The target is a DUF3887 domain-containing protein from Rhodanobacteraceae, and the sequence used may represent a single domain of it.

Target sequence: MKLFGLAVCLSLSAFMGAAHGETPCETASTRLLDALDRGDYAGATVDFDTTMKAKLSADTLSQVWQAIPPQFGERGAREPVQTTQLGEHSVVLTPLHYGQQMIDAQVTCAADGKITGFFIKPHH

The starting binder is a 66-residue minibinder: MSEKLKSYLKVGAFIAGFNIGPPGPSSDELFDDWFEMLKKRMTDLSEEELEEFRREFKKIWDKENQ

Predicted starting complex, target first:
């Protein structure tokens, strides 16, 4: 009787791709919205690519972000993000409660994780 | 144009400014979505004023998003 073969082969590669934690774009989206929610508009732009930084300054972002509650209602909770792929871009959509309605904050990222787009949209 | 209409157009201008970068939704579809949402809140506009708002908002939108 010769049963050896303590094969302690921990193949971690098989489940290392398991869904744990956020993708780079989900992280960037969360950081953007967290910074906006605390009024850190300069910090909100840290993950923007060059085009986004040129188009959407901290000052502009401050004005636009603060204009939403007076128009649509007091900011409430976030709903869980929804992440999809569109070509080479990741798309992260975060539903936000404003009064009795919801508005989606949509963040798009390039493959390198930089934010290439920021949209607000009516929630459907 | 009335002060009421100018006030609503400021909101439209802020909304138009958020839509930057590829890829995004169809510009025309997104405009229509926002117009319909804003329309529900602009109950104090006549039909004529609402049409003027839509025209002026579309001009702002196209300038920011085309």

The site on the target spans helices and strands. The helices present Met52, Lys55, Val64, Gln71 and Phe72, while the strands present Leu86, His89, Ile103 and the stretch from Thr116 to Pro122. At the start, the binder's first helix lies against target Val64 and Phe72, the loop after it runs along target Phe118 and Phe119, and its second helix covers target Phe72, Ile103 and Pro122.

Nothing here comes from an assay: all structures and effects on binding are a model's predictions. Each step applies script-chosen edits to the running best binder and is compared with it.

## Step 1: p.Trp34His

With p.Trp34His, in the second helix, the binder is far less likely to bind, by the model. The original tryptophan rests against target Phe72, Ile103, Ile120, Lys121 and Pro122 and hydrogen-bonds to the Ile120 backbone. The variant cannot be placed reliably on the target, perhaps because histidine is too small and polar for this largely hydrophobic surface. The starting design remains the running best.

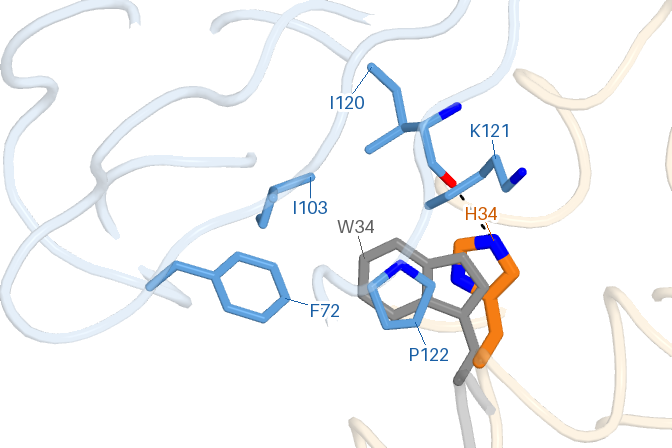
Binder edit p.Trp34His, with the old side chain in gray, the new one in orange, and target Phe72, Ile103, Ile120, Lys121 and Pro122 in blue. In every panel, a dashed line is a polar contact in that particular model; only those that persist from model to model count as bonds in the text.

## Step 2: p.Pro25Leu + p.Trp34Asp

The model finds p.Pro25Leu + p.Trp34Asp much less likely to bind, and both edits are dropped. Binder Pro25, in the loop, originally touches target Phe119, but no dependable complex emerges for the variant. Putting a short, charged aspartate in the tryptophan's nonpolar surroundings is a plausible cause, although the loop edit may contribute.

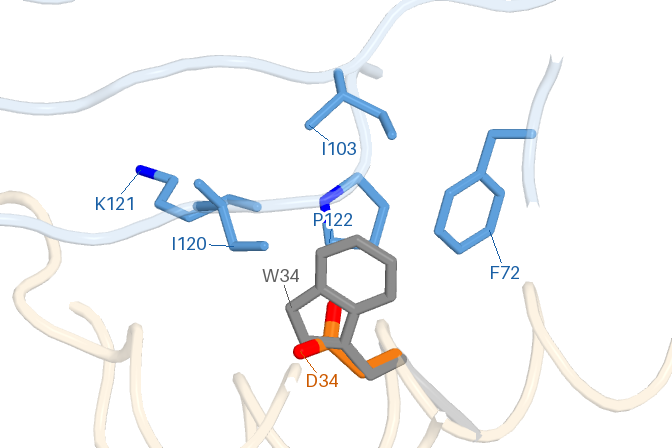
The p.Trp34Asp edit, with the variant laid onto the earlier design's pose beside target Phe72, Ile103, Ile120, Lys121 and Pro122.

## Step 3: p.Phe14Leu + p.Arg41Asn

The variant p.Phe14Leu + p.Arg41Asn is predicted to bind more tightly and becomes the running best. In the first helix, binder Leu14 stays on target Val64 and exchanges Ala67 for Gln63. In the second, binder Asn41 keeps arginine's hydrogen bond to the target Gln71 backbone but leaves Phe72. Binder Asn19 also gains a hydrogen bond to the target Ile120 backbone. Smaller side chains may let the binder settle more closely, though neither edit can be credited alone.

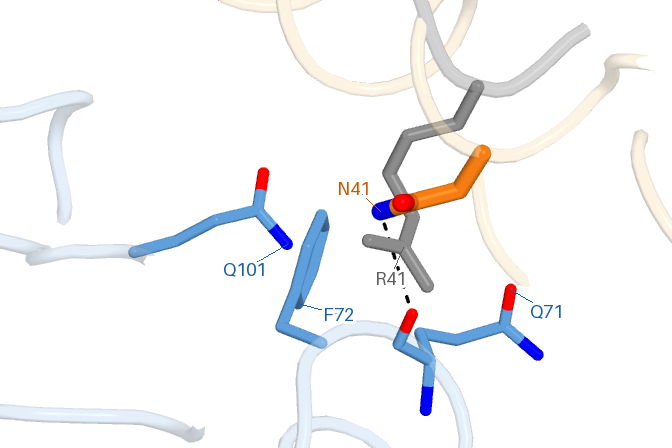
The p.Arg41Asn edit beside target Gln71, Phe72 and Gln101.

## Step 4: p.Phe18Leu + p.Ile20Phe

Adding p.Phe18Leu + p.Ile20Phe gives a design predicted to bind more tightly, and both edits are carried forward. At the end of the first helix, binder Leu18 retains target Val64, Phe118 and Ile120 but no longer reaches Leu61 or Trp65. In the loop, binder Phe20 keeps target Met52, Lys55 and a backbone hydrogen bond with Phe118, while trading Leu56 for Thr51. A backbone hydrogen bond also appears from binder Glu64 to target Lys55. An aromatic ring may fit better at position 20 than at 18, but the edits are not separated.

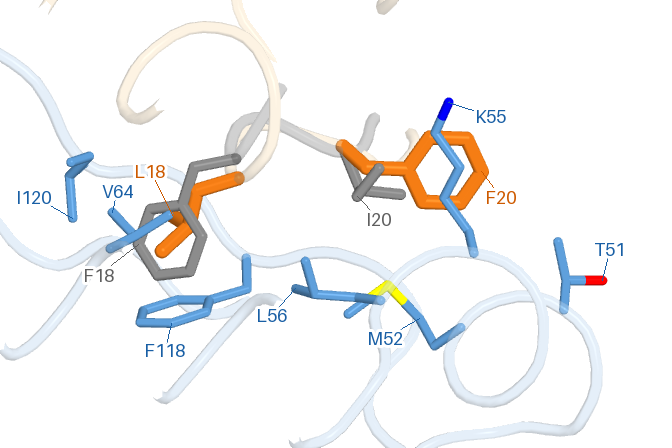
The p.Phe18Leu + p.Ile20Phe edits among target Thr51, Met52, Lys55, Val64, Phe118 and Ile120.

## Step 5: p.Pro23Leu

By the model, the loop edit p.Pro23Leu makes the design more likely to bind, and it joins the running best. Proline touches target Leu86 and His89. Leucine extends to target Val91 and Thr108, and its backbone hydrogen-bonds to target Gln106. Elsewhere, the bonds from binder Pro22 to target Thr116 and from binder Glu64 to target Lys55 lapse. The gain could reflect either wider packing or the backbone amide hydrogen that proline lacks.

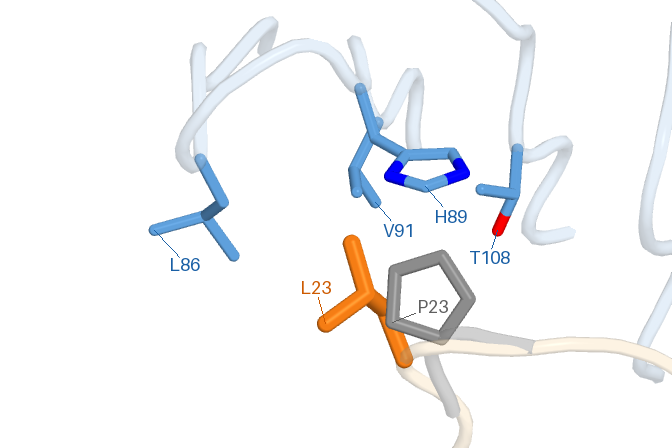
The p.Pro23Leu edit facing target Leu86, His89, Val91 and Thr108.

## Step 6: p.Tyr8Glu + p.Leu14Lys

Predicted binding is about unchanged by p.Tyr8Glu + p.Leu14Lys, so these first-helix edits are not kept. Binder Tyr8 only grazes target Gln71, whereas Glu8 hydrogen-bonds to it; binder Asn41 meanwhile loses its bond to that residue. Binder Lys14 lies on target Gln63 and Val64 as leucine does, probably using the hydrocarbon part of its side chain.

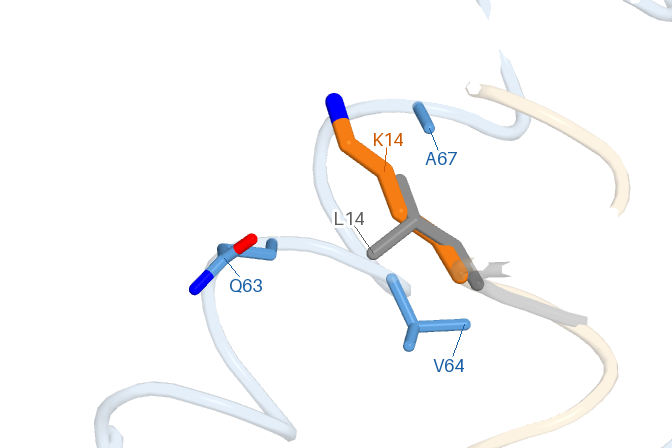
The p.Leu14Lys edit near target Gln63, Val64 and Ala67.

## Step 7: p.Asn19Val

The loop variant p.Asn19Val is predicted to bind far more weakly and is discarded. Valine still meets target Phe119, but its side chain cannot reproduce asparagine's hydrogen bond to the target Ile120 backbone. A new backbone bond between binder Leu18 and target Ile120 apparently does not compensate. Binder Pro22 also loses its bond to target Thr108, and binder Pro25 leaves target Phe119, suggesting that asparagine helps position the whole loop.

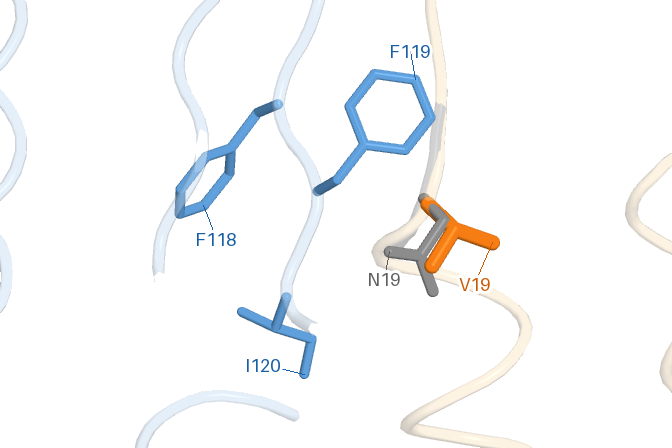
The p.Asn19Val edit alongside target Phe118, Phe119 and Ile120.

## Step 8: p.Leu18Lys + p.Met37Ile

With p.Leu18Lys + p.Met37Ile, the design is much less likely to bind, by the model, and the running best stands. Before the edits, binder Leu18 sits among target Leu56, Val64, Phe118 and Ile120, and binder Met37, in the second helix, meets target Phe72, Gln101, Ile103 and Pro122. The variant has no trustworthy placement. A charge in a hydrophobic pocket is a likely liability, and the branched isoleucine may also fit poorly.

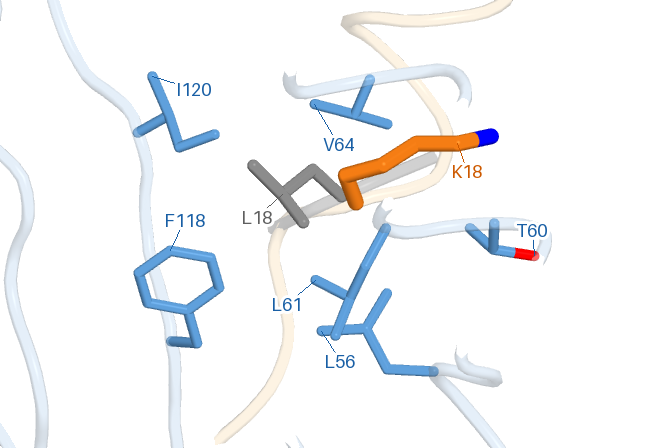
The p.Leu18Lys edit with target Leu56, Thr60, Leu61, Val64, Phe118 and Ile120.

## Step 9: p.Leu23Ala

The p.Leu23Ala variant is predicted to bind about as tightly as the running best, which keeps its leucine. Alanine gives up target Leu86, Val91 and Thr108 but retains His89 and the backbone bond to Gln106, while binder Pro22 gains contact with target His89. The benefit in step 5 therefore seems to owe more to replacing proline and forming that bond than to leucine's bulk.

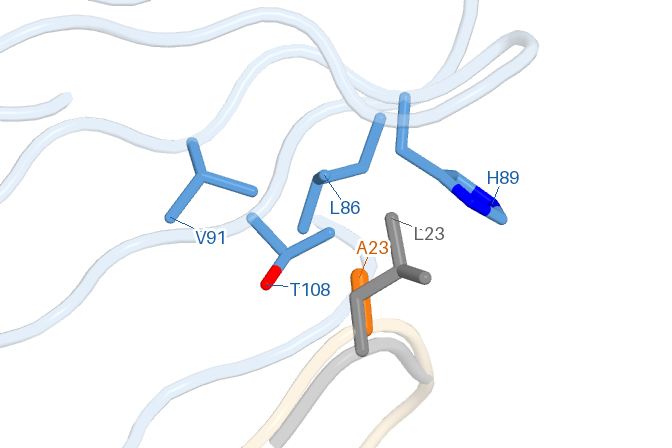
The p.Leu23Ala edit opposite target Leu86, His89, Val91 and Thr108.

## Step 10: p.Gly21Glu + p.Met37Asp

According to the model, p.Gly21Glu + p.Met37Asp is far less likely to bind, and neither edit is retained. Binder Gly21, in the loop, lies just within reach of target Thr116, Gly117 and Phe119. Glutamate might crowd that strand or restrict the loop, while aspartate at binder position 37 would bring charge to target Phe72 and Ile103. Without a reliable structure for the variant, both explanations remain tentative.

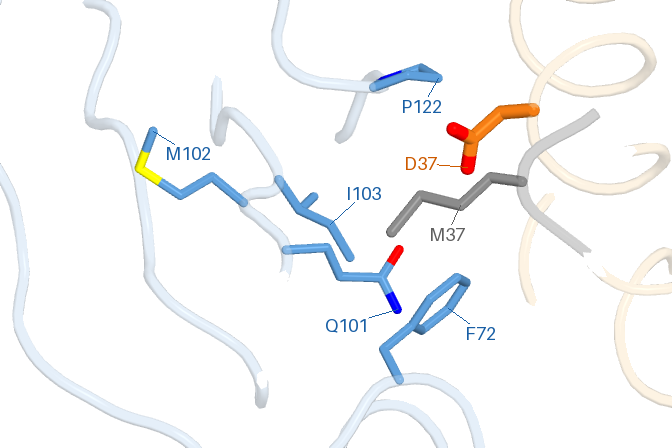
The p.Met37Asp edit with target Phe72, Gln101, Met102, Ile103 and Pro122.

## Step 11: p.Trp34Phe + p.Lys40Tyr

The second-helix variant p.Trp34Phe + p.Lys40Tyr is predicted to bind much more weakly and is set aside. Binder Phe34 keeps target Ile120, Lys121 and Pro122 but loses Phe72, Ile103 and the hydrogen bond to Ile120. Binder Tyr40 leans on target Gln101, which lysine scarcely reaches. Although the edits are coupled, the result agrees with step 1 in suggesting that position 34 needs tryptophan's large ring as well as its hydrogen-bond donor.

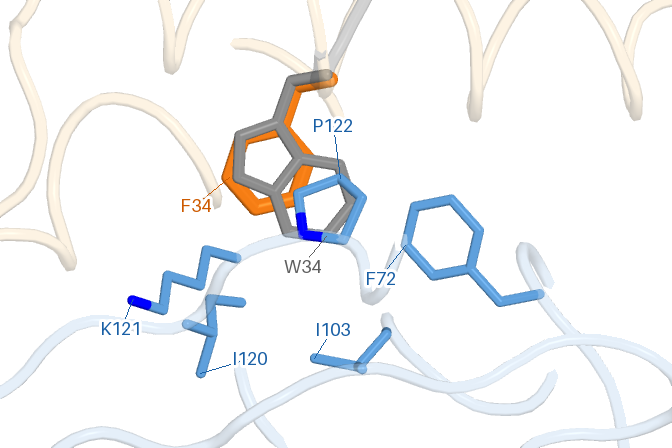
The p.Trp34Phe edit amid target Phe72, Ile103, Ile120, Lys121 and Pro122.

## Step 12: p.Leu18Lys + p.Leu23Phe

Carrying p.Leu18Lys + p.Leu23Phe, the binder is predicted to bind far more weakly, so the pair is dropped. Binder Lys18 touches target Thr60 and Val64, abandoning Leu56, Phe118 and Ile120, and binder Leu14 slips from target Val64 to Ala67. Binder Phe23 preserves leucine's contacts except target Thr108. Lysine's withdrawal from the pocket is the likelier cause, as it also fits step 8, but that edit is not tested alone.

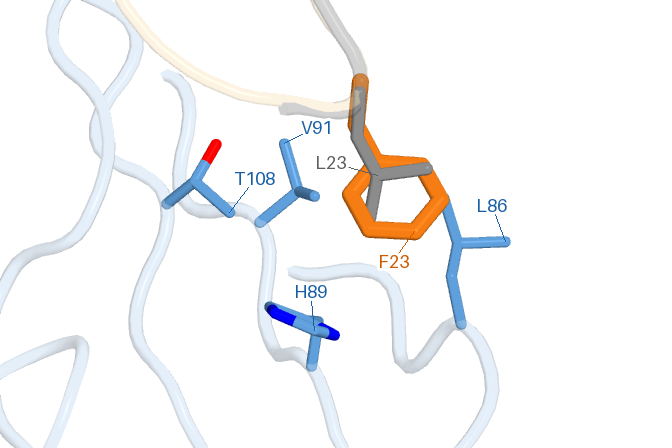
The p.Leu23Phe edit next to target Leu86, His89, Val91 and Thr108.

## Step 13: p.Phe20Met + p.Met37Phe

The exchange p.Phe20Met + p.Met37Phe leaves the design less likely to bind, by the model, and is not adopted. Binder Met20 holds the backbone bond with target Phe118 but trades Thr51 for Leu56. Binder Phe37 has the same partners as methionine, yet nearby binder Leu38 and Asn41 both lose their hold on target Gln71. Removing the ring at position 20, crowding at position 37, or both could be responsible.

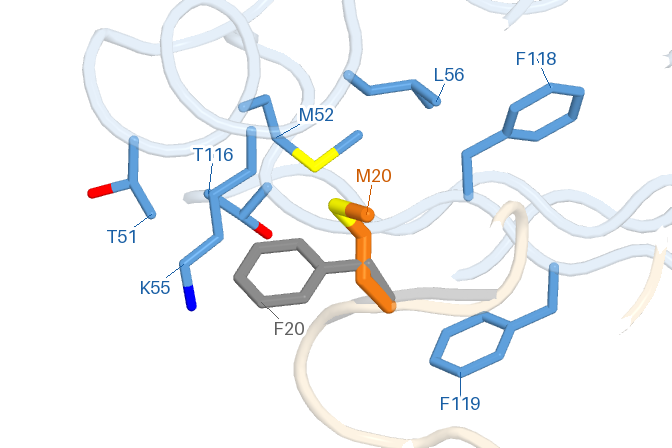
The p.Phe20Met edit near target Thr51, Met52, Lys55, Leu56 and Phe118.

## Step 14: p.Asn41Tyr + p.Glu64His

The model finds p.Asn41Tyr + p.Glu64His about equally likely to bind, and the running best is unchanged. Binder Tyr41 replaces the bond to the target Gln71 backbone with packing against target Phe72 and Gln101 and a hydrogen bond to the latter, possibly an even trade. In the binder's third helix, His64 only brushes target Lys55, as glutamate does.

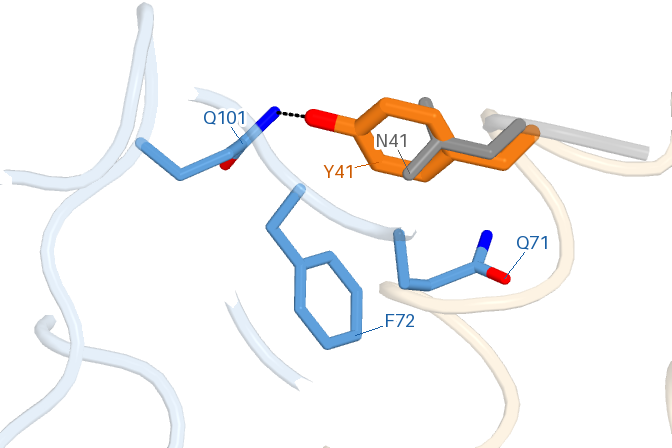
The p.Asn41Tyr edit beside target Gln71, Phe72 and Gln101.

## Step 15: p.Ile15Trp

With p.Ile15Trp in the first helix, the design is predicted to bind much more weakly, and isoleucine stays. Isoleucine rests on target Phe72, while tryptophan also spreads over Val64, Ala67, Ile68 and Gln71. However, binder Leu14 loses target Gln63 and Val64, and binder Trp34 loses target Ile103. The bulky ring appears to gain its contacts by disturbing those of other residues.

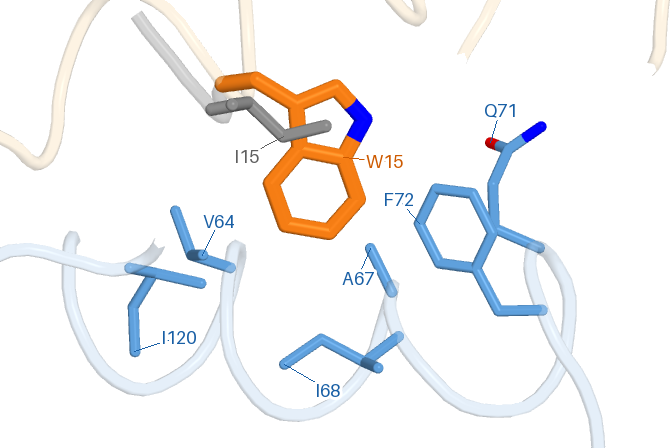
The p.Ile15Trp edit among target Val64, Ala67, Ile68, Gln71 and Phe72.

## Step 16: p.Leu14Asp + p.Phe20Ile

The variant p.Leu14Asp + p.Phe20Ile is predicted to bind more weakly and is not kept. Binder Asp14 hydrogen-bonds to target Gln63 but sets a charge beside Val64 and Ala67. Binder Ile20 returns to target Leu56 at the expense of Thr51. As in step 7, binder Asn19's bond to target Ile120 gives way to a backbone bond from binder Leu18. Any of these changes could contribute.

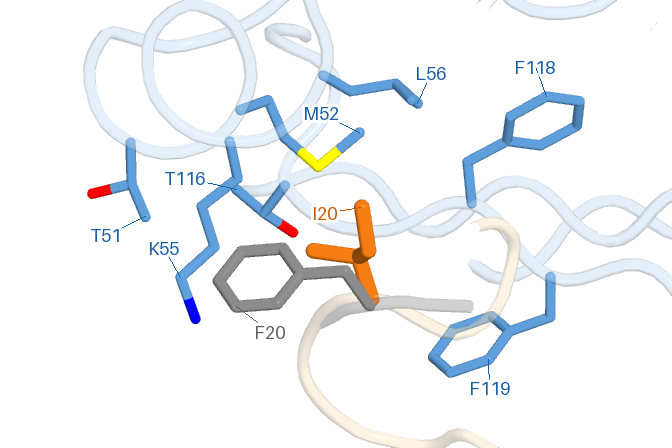
The p.Phe20Ile edit with target Thr51, Met52, Lys55, Leu56 and Phe118.

## Step 17: p.Leu18Pro + p.Phe20Ser

By the model, p.Leu18Pro + p.Phe20Ser is less likely to bind, and the running best holds. Binder Pro18 retains target Val64 and Ile120 but loses Leu56 and Phe118. Binder Ser20 keeps only its backbone bond with target Phe118, and binder Leu14 leaves target Val64. Reduced hydrophobic coverage probably accounts for the decline, although the contacts do not explain why it is milder than in step 7.

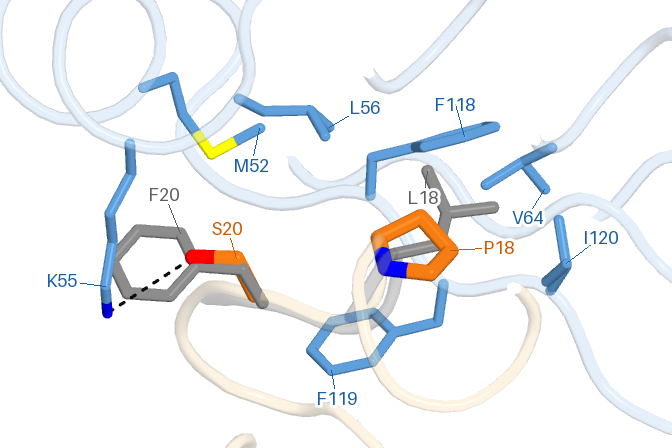
The p.Leu18Pro + p.Phe20Ser edits near target Met52, Lys55, Leu56, Val64, Phe118 and Ile120.

## The resulting design

The best design overall is the one reached in step 5: MSEKLKSYLKVGALIAGLNFGPLGPSSDELFDDWFEMLKKNMTDLSEEELEEFRREFKKIWDKENQ

It carries p.Phe14Leu + p.Phe18Leu + p.Ile20Phe + p.Pro23Leu + p.Arg41Asn. It is predicted to bind far more tightly than the starting design, and its interface is modelled with confidence.

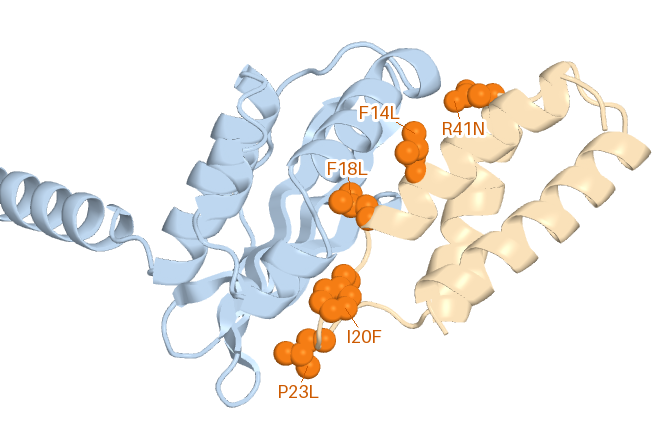
The final complex, with the target in pale blue, the binder in pale orange and the side chains that differ from the start as orange spheres.

The predictions favor hydrophobic anchors of well-matched size. Binder Trp34 bridges target Phe72, Ile103 and the Ile120 to Pro122 stretch, and binder Ile15 and Met37 share the Phe72 surface. Binder Leu18 occupies the pocket at target Leu56, Val64, Phe118 and Ile120, while binder Phe20 covers target Thr51, Met52 and Lys55. The preferences at positions 18, 20 and 37 rest on paired edits and are less certain.

They also favor a loop that hydrogen-bonds to the target's strands, through binder Asn19 to target Ile120, the backbone of binder position 20 to target Phe118, and a non-proline residue at binder position 23 to target Gln106. Leucine and alanine serve about equally there, and lysine at binder position 14 and tyrosine at 41 are tolerated in the combinations tried.

On the binder, the predictions argue against replacing Trp34, putting valine in place of Asn19, or enlarging Ile15 to tryptophan. Paired edits add a caution against charged side chains at positions 18, 21 and 37, and against giving up the aromatic ring at position 20.